# Design review: a nanobody against bacterial acylphosphatase

The surface covered on this bacterial acylphosphatase combined two helical segments, parts of two strands and neighbouring loops, with a mixture of charged and hydrophobic side chains.

Target sequence: MRRRARISFSSTAARIWPVIRRRVVVQGQVQGVFFRDSVRRMAQQRGVKGWVANRPDAAVEAVFEGEPEAVERLVDFCREGPRGARVDSVDVTDEEPENLTGFDVR

Starting nanobody: EVQLVESGGGLVQPGGSLTLSCAASGFTSSTSIFAWYRQAPGKKRELVAGILGSRYPNYDDSVKGRFTISRDNAKNSVYLQMNSLRAEDTAVYYCARLYFRGGKLIPDVWGQGTLVTVSS

Backbone model:
């Protein structure tokens, strides 16, 4: 009986889920620390579409649309934050993709 | 550490239905990836269906339209509804948690499996 196996497949995340969308709300000391610019740069490097914005309640909000691994990398970055930020919490919500183009800083 | 326990397997006639359950214990994120695999005797284990988070199901072509994967985060459980079962669906079914590595999905936690037999 096989109790535990590491099985590698031919399937990739992009073949299974070519595009996903996640909304992220980041709480903490996250405004005024180049958070939005850092997110934009990483999104552009990874082909992720969407936007990032400072909210009036001091949170940073972003939407990421793209390949699942690339989106997950952006979400992981938001959990850590750029140098100078303090991230207290990150709320992540799955959403239906909207076929966004480009990546905006708002 | 996450543990996965499958249940709901059994003997069913062709054309019948069966619901498999996968109970997860330990820490699990709402953004985790779970999948059902199956392995027939003498065959390699193959992906049947996967779900990313709570909203993104995907299916092998051989089960599309017949099987539905779903997730209940409150119960920390993943389900596979199997309808219009055929003899070729006979296999041990495994629940797995997956993570990304190098553009691929890699199973890192497996359940012990539950047997589904489709036979007259």
């Amino acid at each position: 009986m096989r109790r535990r196996a590491r099985i590698s497949f031919s399937s990739t995340a992009a073949r299974i889920w070519p595009v996903i969308r996640r909304r992220v709300v980041v709480q903490g000391q996250v405004q005024g620390v180049f958070f939005r610019d850092s997110v934009r740069r990483m999104a552009q490097q990874r082909g992720v579409k969407g936007w990032v914005a400072n909210r009036p309640d001091a949170a940073v909000e972003a939407v990421f649309e793209g390949e699942p691994e690339a989106v997950e990398r952006l979400v992981d970055f938001c959990r850590e934050g750029p140098r100078g930020a303090r991230v207290d919490s990150v709320d992540v919500t799955d959403e239906e993709p909207e076929n966004l183009t480009g990546f905006d800083v708002r | 550490e996450v543990q996965l326990v499958e249940s709901g397997g059994g003997l069913v006639q062709p054309g019948g239905s069966l619901t498999l359950s996968c109970a997860a214990s330990g820490f699990t994120s709402s953004t985790s990836i779970f999948a059902w695999y199956r392995q027939a005797p003498g065959k390699k284990r193959e992906l049947v269906a996967g779900i990313l988070g709570s909203r993104y199901p995907n299916y092998d072509d051989s089960v599309k339209g017949r099987f539905t994967i779903s997730r209940d985060n409150a119960k920390n459980s993943v389900y596979l509804q199997m309808n219009s079962l055929r003899a070729e669906d006979t296999a041990v079914y495994y629940c797995a948690r997956l993570y990304f590595r190098g553009g691929k999905l890699i199973p890192d936690v497996w359940g012990q499996g539950t047997l589904v037999t489709v036979s007259s």

Structures and outcomes alike came from computation, and none was measured in an assay. Numbering is sequential along each chain rather than by an antibody scheme. Residues belong to the binder unless assigned to the target, and each trial was compared with the working design, the best so far.

## CDR1 and CDR2

Trial 1 made G53T in CDR2 of the starting design, which had no reliable pose and so no assignable contacts. Predicted affinity after the edit was reduced. The variant also lacked a dependable pose, leaving the loss unexplained.

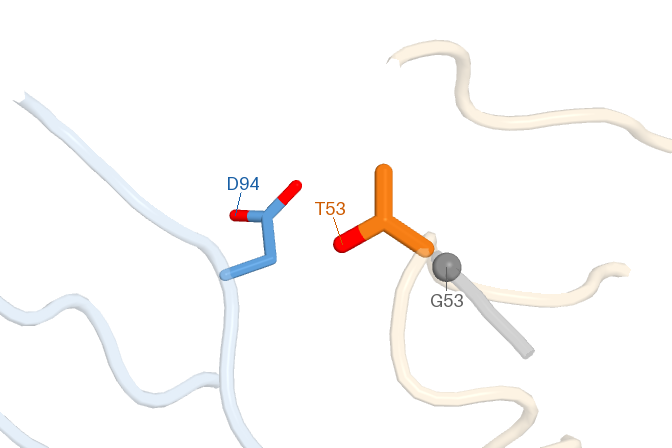
G53T is shown by target Asp94, with the old binder laid onto the new pose, the old residue gray, the new orange and the target blue. Only one of the repeated predictions is pictured each time, with dashes for its possible hydrogen bonds; only those that persist from model to model count as bonds in the text.

Trial 2, Y56F, removed a hydroxyl from CDR2, where the partners of Tyr56 were unknown. The variant was predicted to underperform the working design. No trustworthy interface emerged to suggest why.

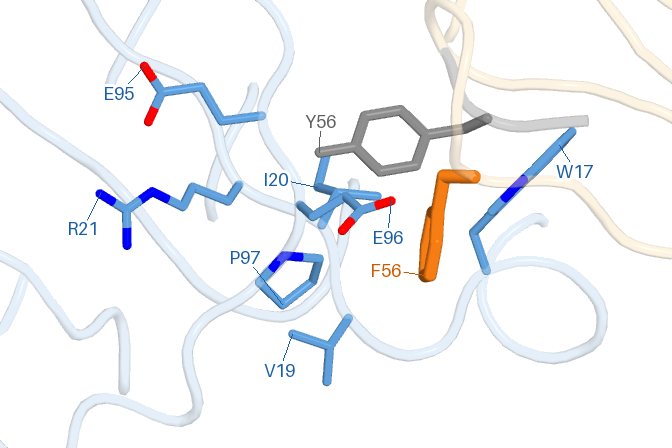
Y56F is shown among target residues including Trp17, Glu96 and Pro97.

Trial 3 combined S54I/Y56N/P57T/G102R across CDR2 and CDR3, again with no known contacts. Once these were in the sequence, expected affinity was lower. The pose remained uncertain, and no single edit could be blamed.

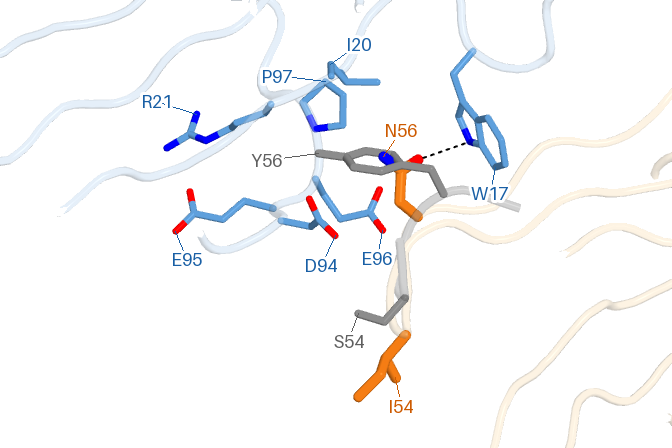
Y56N and S54I are shown with target residues including Trp17, Asp94 and Glu95.

Trial 4 paired I33Y/N58G, in CDR1 and CDR2 respectively, at positions without established partners. Predicted affinity was greatly improved, and both edits were carried forward. In the now well-defined pose, Tyr33 lay against target Trp17, Pro68 and Glu72 and hydrogen-bonded to that glutamate, while Gly58 grazed target Ile16 and Trp17. Tyrosine may have suited this mixed patch by offering both a ring and a hydroxyl, and glycine may have made room, but neither was tested alone.

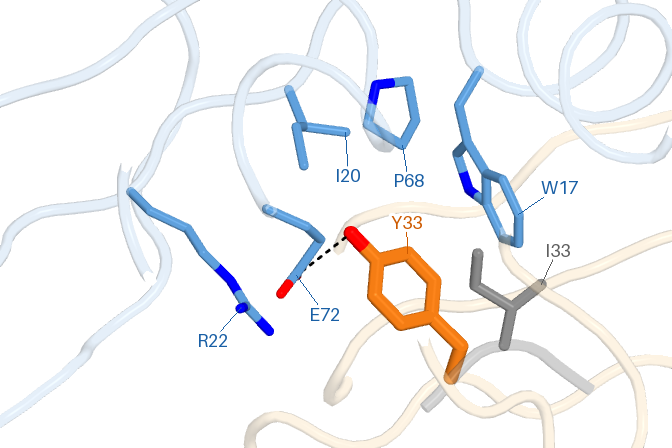
I33Y is shown with target Trp17, Ile20, Arg22, Pro68 and Glu72.

Trial 5 made I51L, where Ile51 only brushed target Trp17. The variant fell far behind the working design in predicted binding and could not be placed reliably. So slight a contact hardly explained this; isoleucine's shape may instead have supported CDR2.

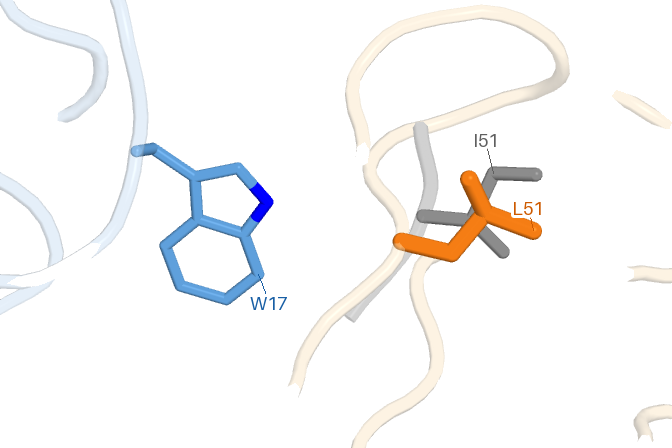
I51L is shown beside target Trp17.

## CDR3, the target helix and target Trp17

Trial 6 made F100Y, where Phe100 rested against Glu69, Glu72, Arg73 and Asp76 of a target helix. With tyrosine in place, expected affinity was much lower. The pose became uncertain, possibly because the added hydroxyl was buried without a suitable partner.

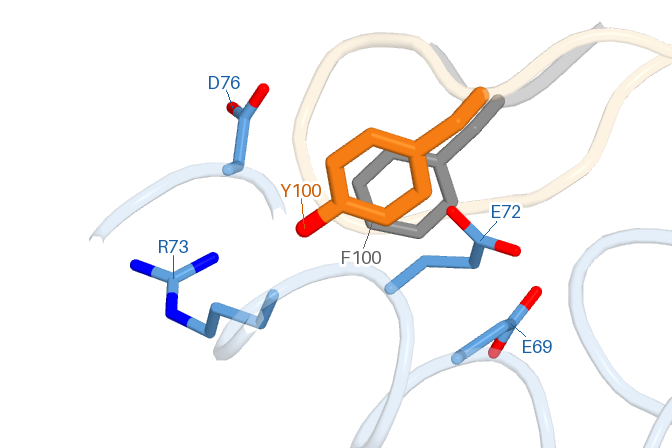
F100Y is shown with target Glu69, Glu72, Arg73 and Asp76.

Trial 7, L98F, enlarged a leucine that lay against target Trp17. Predicted affinity after the edit was reduced. No dependable pose remained, perhaps because the rigid ring did not fit the leucine's space.

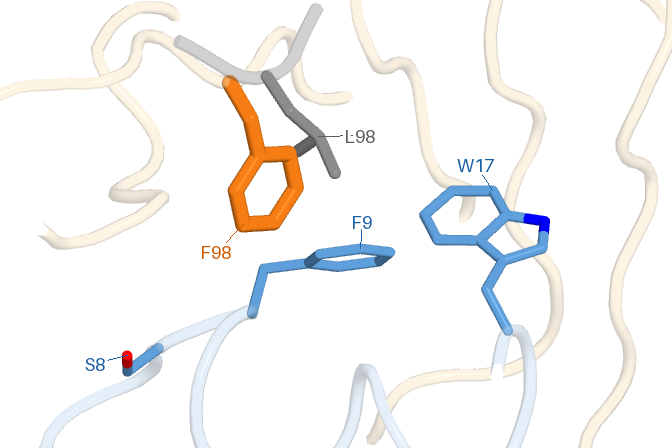
L98F is shown with target Ser8, Phe9 and Trp17.

## Around target Asp94 and Trp17

Trial 8 introduced R55T/P57T/G102R/I106V. Arg55 had leaned on target Asp94 and Pro57 had skimmed target Trp17, while Gly102 and Ile106 had no lasting contacts. The set was predicted to underperform the working design.

Thr55 hydrogen-bonded to target Glu96, and Tyr56 to the backbone of target Val19; Tyr56 and Leu105 also gained packing against target Trp17. However, Thr31 and Leu52 lost contacts with target Arg22, and Tyr33 lost its packing against target Glu72. Those losses may have outweighed the gains.

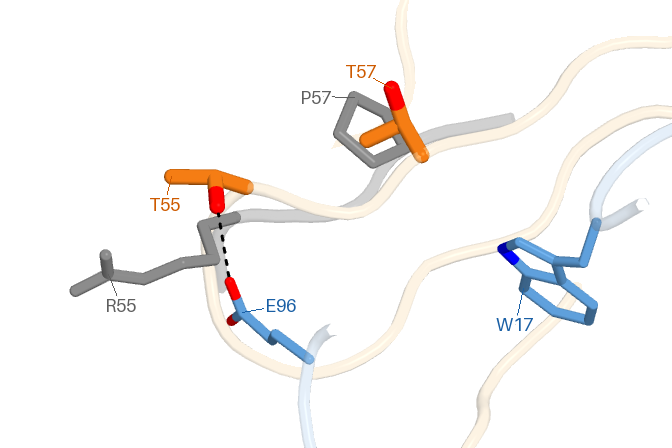
R55T and P57T are shown with target Trp17 and Glu96, the old binder overlaid on the new pose.

Trial 9 made T28I/Y33I/G58N/I106V. Tyr33 and Gly58 held the contacts seen in trial 4, whereas Thr28 and Ile106 had no steady partners. Once these edits were in, expected affinity was far lower. The pose was no longer defined, plausibly because both trial 4 edits had been reversed, although the others could have contributed.

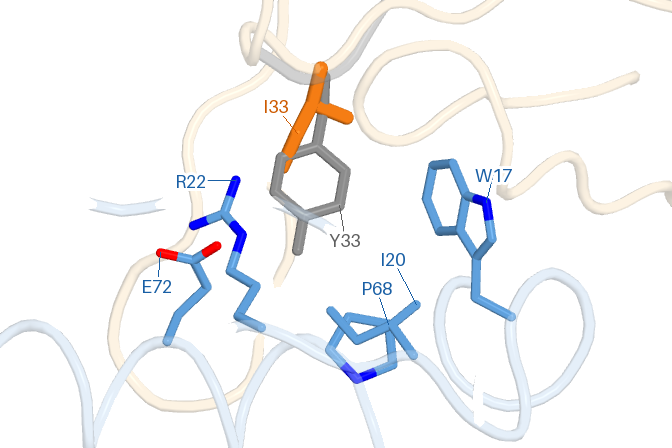
Y33I is laid onto the earlier pose, with target Trp17, Ile20, Arg22, Pro68 and Glu72.

Trial 10 repeated G53T, with Gly53 now lightly touching target Asp94. Predicted affinity was improved, and the edit was kept. Thr53 hydrogen-bonded to that aspartate, and the pose shifted. Tyr33 exchanged its packing on target Trp17 and its bond to target Glu72 for hydrogen bonds to target Arg22 and Asp94. The contrast with trial 1 suggested that threonine helped only once the binder was seated near a hydrogen-bond acceptor.

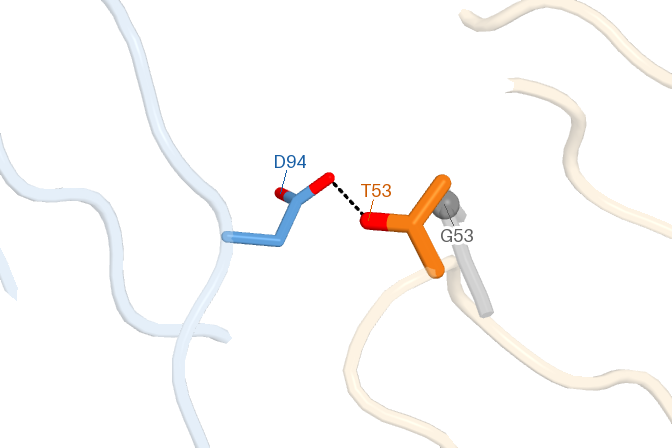
G53T is shown beside target Asp94.

## The CDR3 tip and other loop positions

Trial 11 made G103Y, where the glycine backbone hydrogen-bonded to target Glu72. In predicted binding it roughly matched the working design, and it was not kept. In a shifted pose, Tyr103 covered target Glu69, Glu72, Arg73 and Asp76, hydrogen-bonding to the last. Phe100 moved from target Trp17 to target Arg22 and Leu105 left target Thr12, so gains and losses may have cancelled.

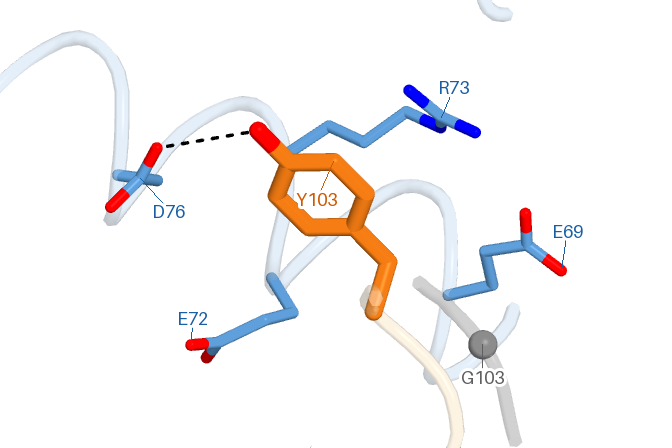
G103Y is shown with target Glu69, Glu72, Arg73 and Asp76, the old binder overlaid on the new pose.

Trial 12, I51D, replaced the isoleucine that grazed target Trp17. With aspartate there, expected affinity was much lower, and no reliable pose remained. Since leucine had also fared badly, the position probably depended on isoleucine's shape as well as its hydrophobicity.

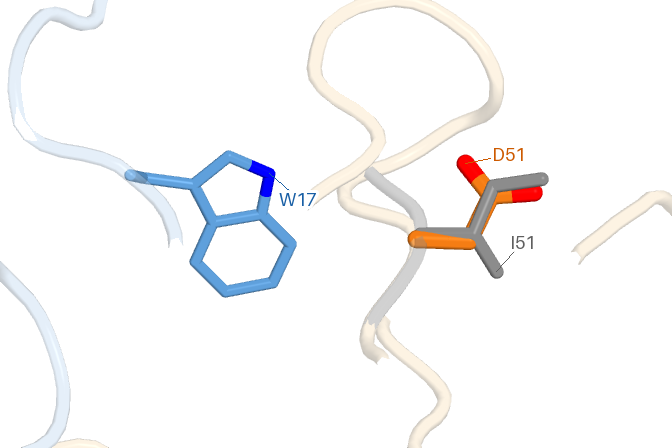
I51D is laid onto the earlier pose beside target Trp17.

Trial 13 paired Y33I/G103F. Tyr33 had hydrogen-bonded to target Arg22 and Asp94, and the Gly103 backbone to target Glu72. Predicted affinity after the pair was reduced. Ile33 merely brushed target Trp17, while Phe103 met target Glu69, Glu72 and Arg73, and a shift gave CDR2 new contacts with target Asp94. Losing the Tyr33 hydrogen bonds was a plausible cause, though not an isolated one.

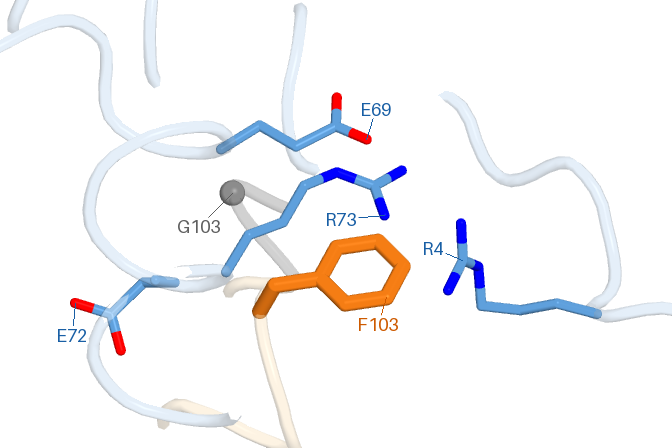
G103F is shown with target Arg4, Glu69, Glu72 and Arg73, the old binder overlaid on the new pose.

Trial 14 introduced S29F/Y99R/G102R/G103Y. Ser29 and Tyr99 had no steady contacts, and both glycine backbones hydrogen-bonded to target Glu72. The set was predicted to outperform the working design and was carried forward whole.

The pose shifted, Tyr103 and Phe100 settled much as in trial 11, and Lys104 gained a salt bridge to target Glu69. Phe29, Arg99 and Arg102 made no lasting contacts. Because G103Y alone had been neutral, its companions probably helped indirectly, perhaps through loop shape or charge. G102R had also appeared in two losing sets, so it was no guarantee of a gain.

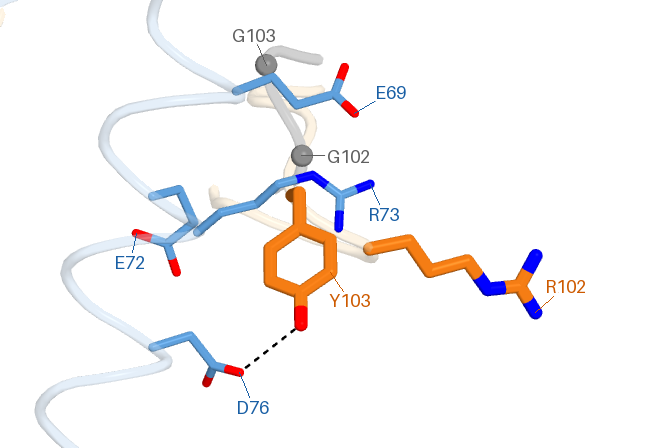
G103Y and G102R are shown with target Glu69, Glu72, Arg73 and Asp76, the old binder overlaid on the new pose.

## The patch at target Trp17 and Ile20

Trial 15 made F34I/L52Y/Y56M/F100L. Phe34 had grazed target Trp17, and Leu52 had packed against target Trp17 and Ile20. Tyr56 had engaged target Trp17, Glu96 and Pro97, and Phe100 had met target Arg22, Pro68 and Glu72. Once all four edits were in, expected affinity was far lower. The binder could not be placed with confidence, probably because several fitted side chains changed shape together.

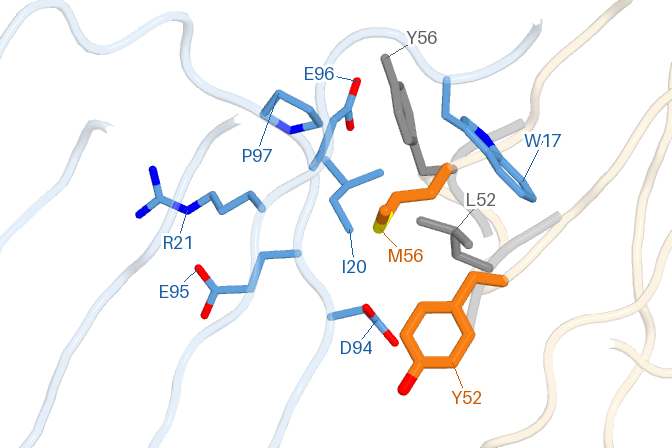
Y56M and L52Y are laid onto the earlier pose, with target residues including Trp17, Ile20, Glu96 and Pro97.

Trial 16 paired L52D/L105K. Both leucines had rested on target Trp17, with Leu52 also reaching target Ile20 and Leu105 target Ala13. Predicted affinity was sharply reduced, and the pose became uncertain. Burying charges against this nonpolar patch was likely costly, though the two edits were not separated.

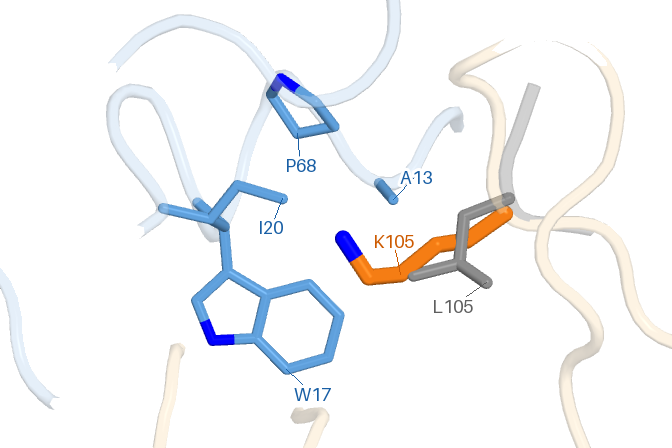
L105K is laid onto the earlier pose, with target Ala13, Trp17, Ile20 and Pro68.

## The whole interface

The best design came from trial 14 and carried S29F/I33Y/G53T/N58G/Y99R/G102R/G103Y. Its interface was modelled with confidence, and its predicted binding was far better than that of the start.

Final nanobody: EVQLVESGGGLVQPGGSLTLSCAASGFTFSTSYFAWYRQAPGKKRELVAGILTSRYPGYDDSVKGRFTISRDNAKNSVYLQMNSLRAEDTAVYYCARLRFRRYKLIPDVWGQGTLVTVSS

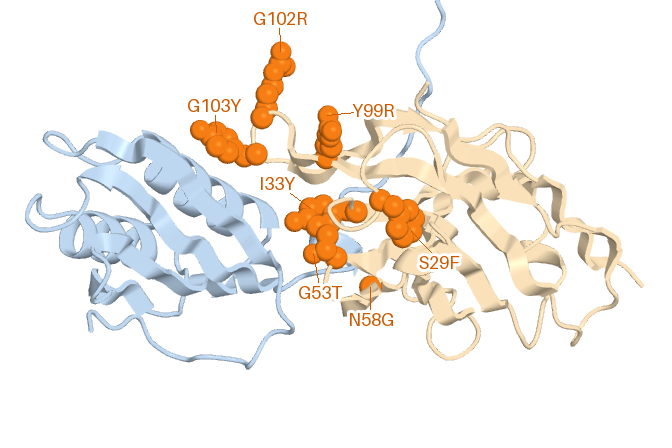
The final complex is shown with the target pale blue, the binder pale orange and side chains that differ from the start as orange spheres.

The predictions favored nonpolar packing around target Trp17, supplied by Leu52, Tyr56, Leu98 and Leu105. They favored hydroxyl-bearing Tyr33 and Thr53 at target Asp94, in a design that also carried Gly58. Along the target helix, the preferred arrangement placed aromatic rings at binder positions 100 and 103 and the positive Lys104 opposite target Glu69. Framework contacts went untested, including Tyr37, Arg45 and Trp110 on the loop around target Phe9, and the salt bridge from Asp60 to target Arg15.

The predictions argued against replacing Ile51, enlarging Leu98 to phenylalanine or adding a hydroxyl to Phe100. They also disfavored combinations that removed Tyr33 or put charges at binder positions 52 and 105. Extra contacts alone did not ensure better predicted binding, and an edit's value could change with the design that received it.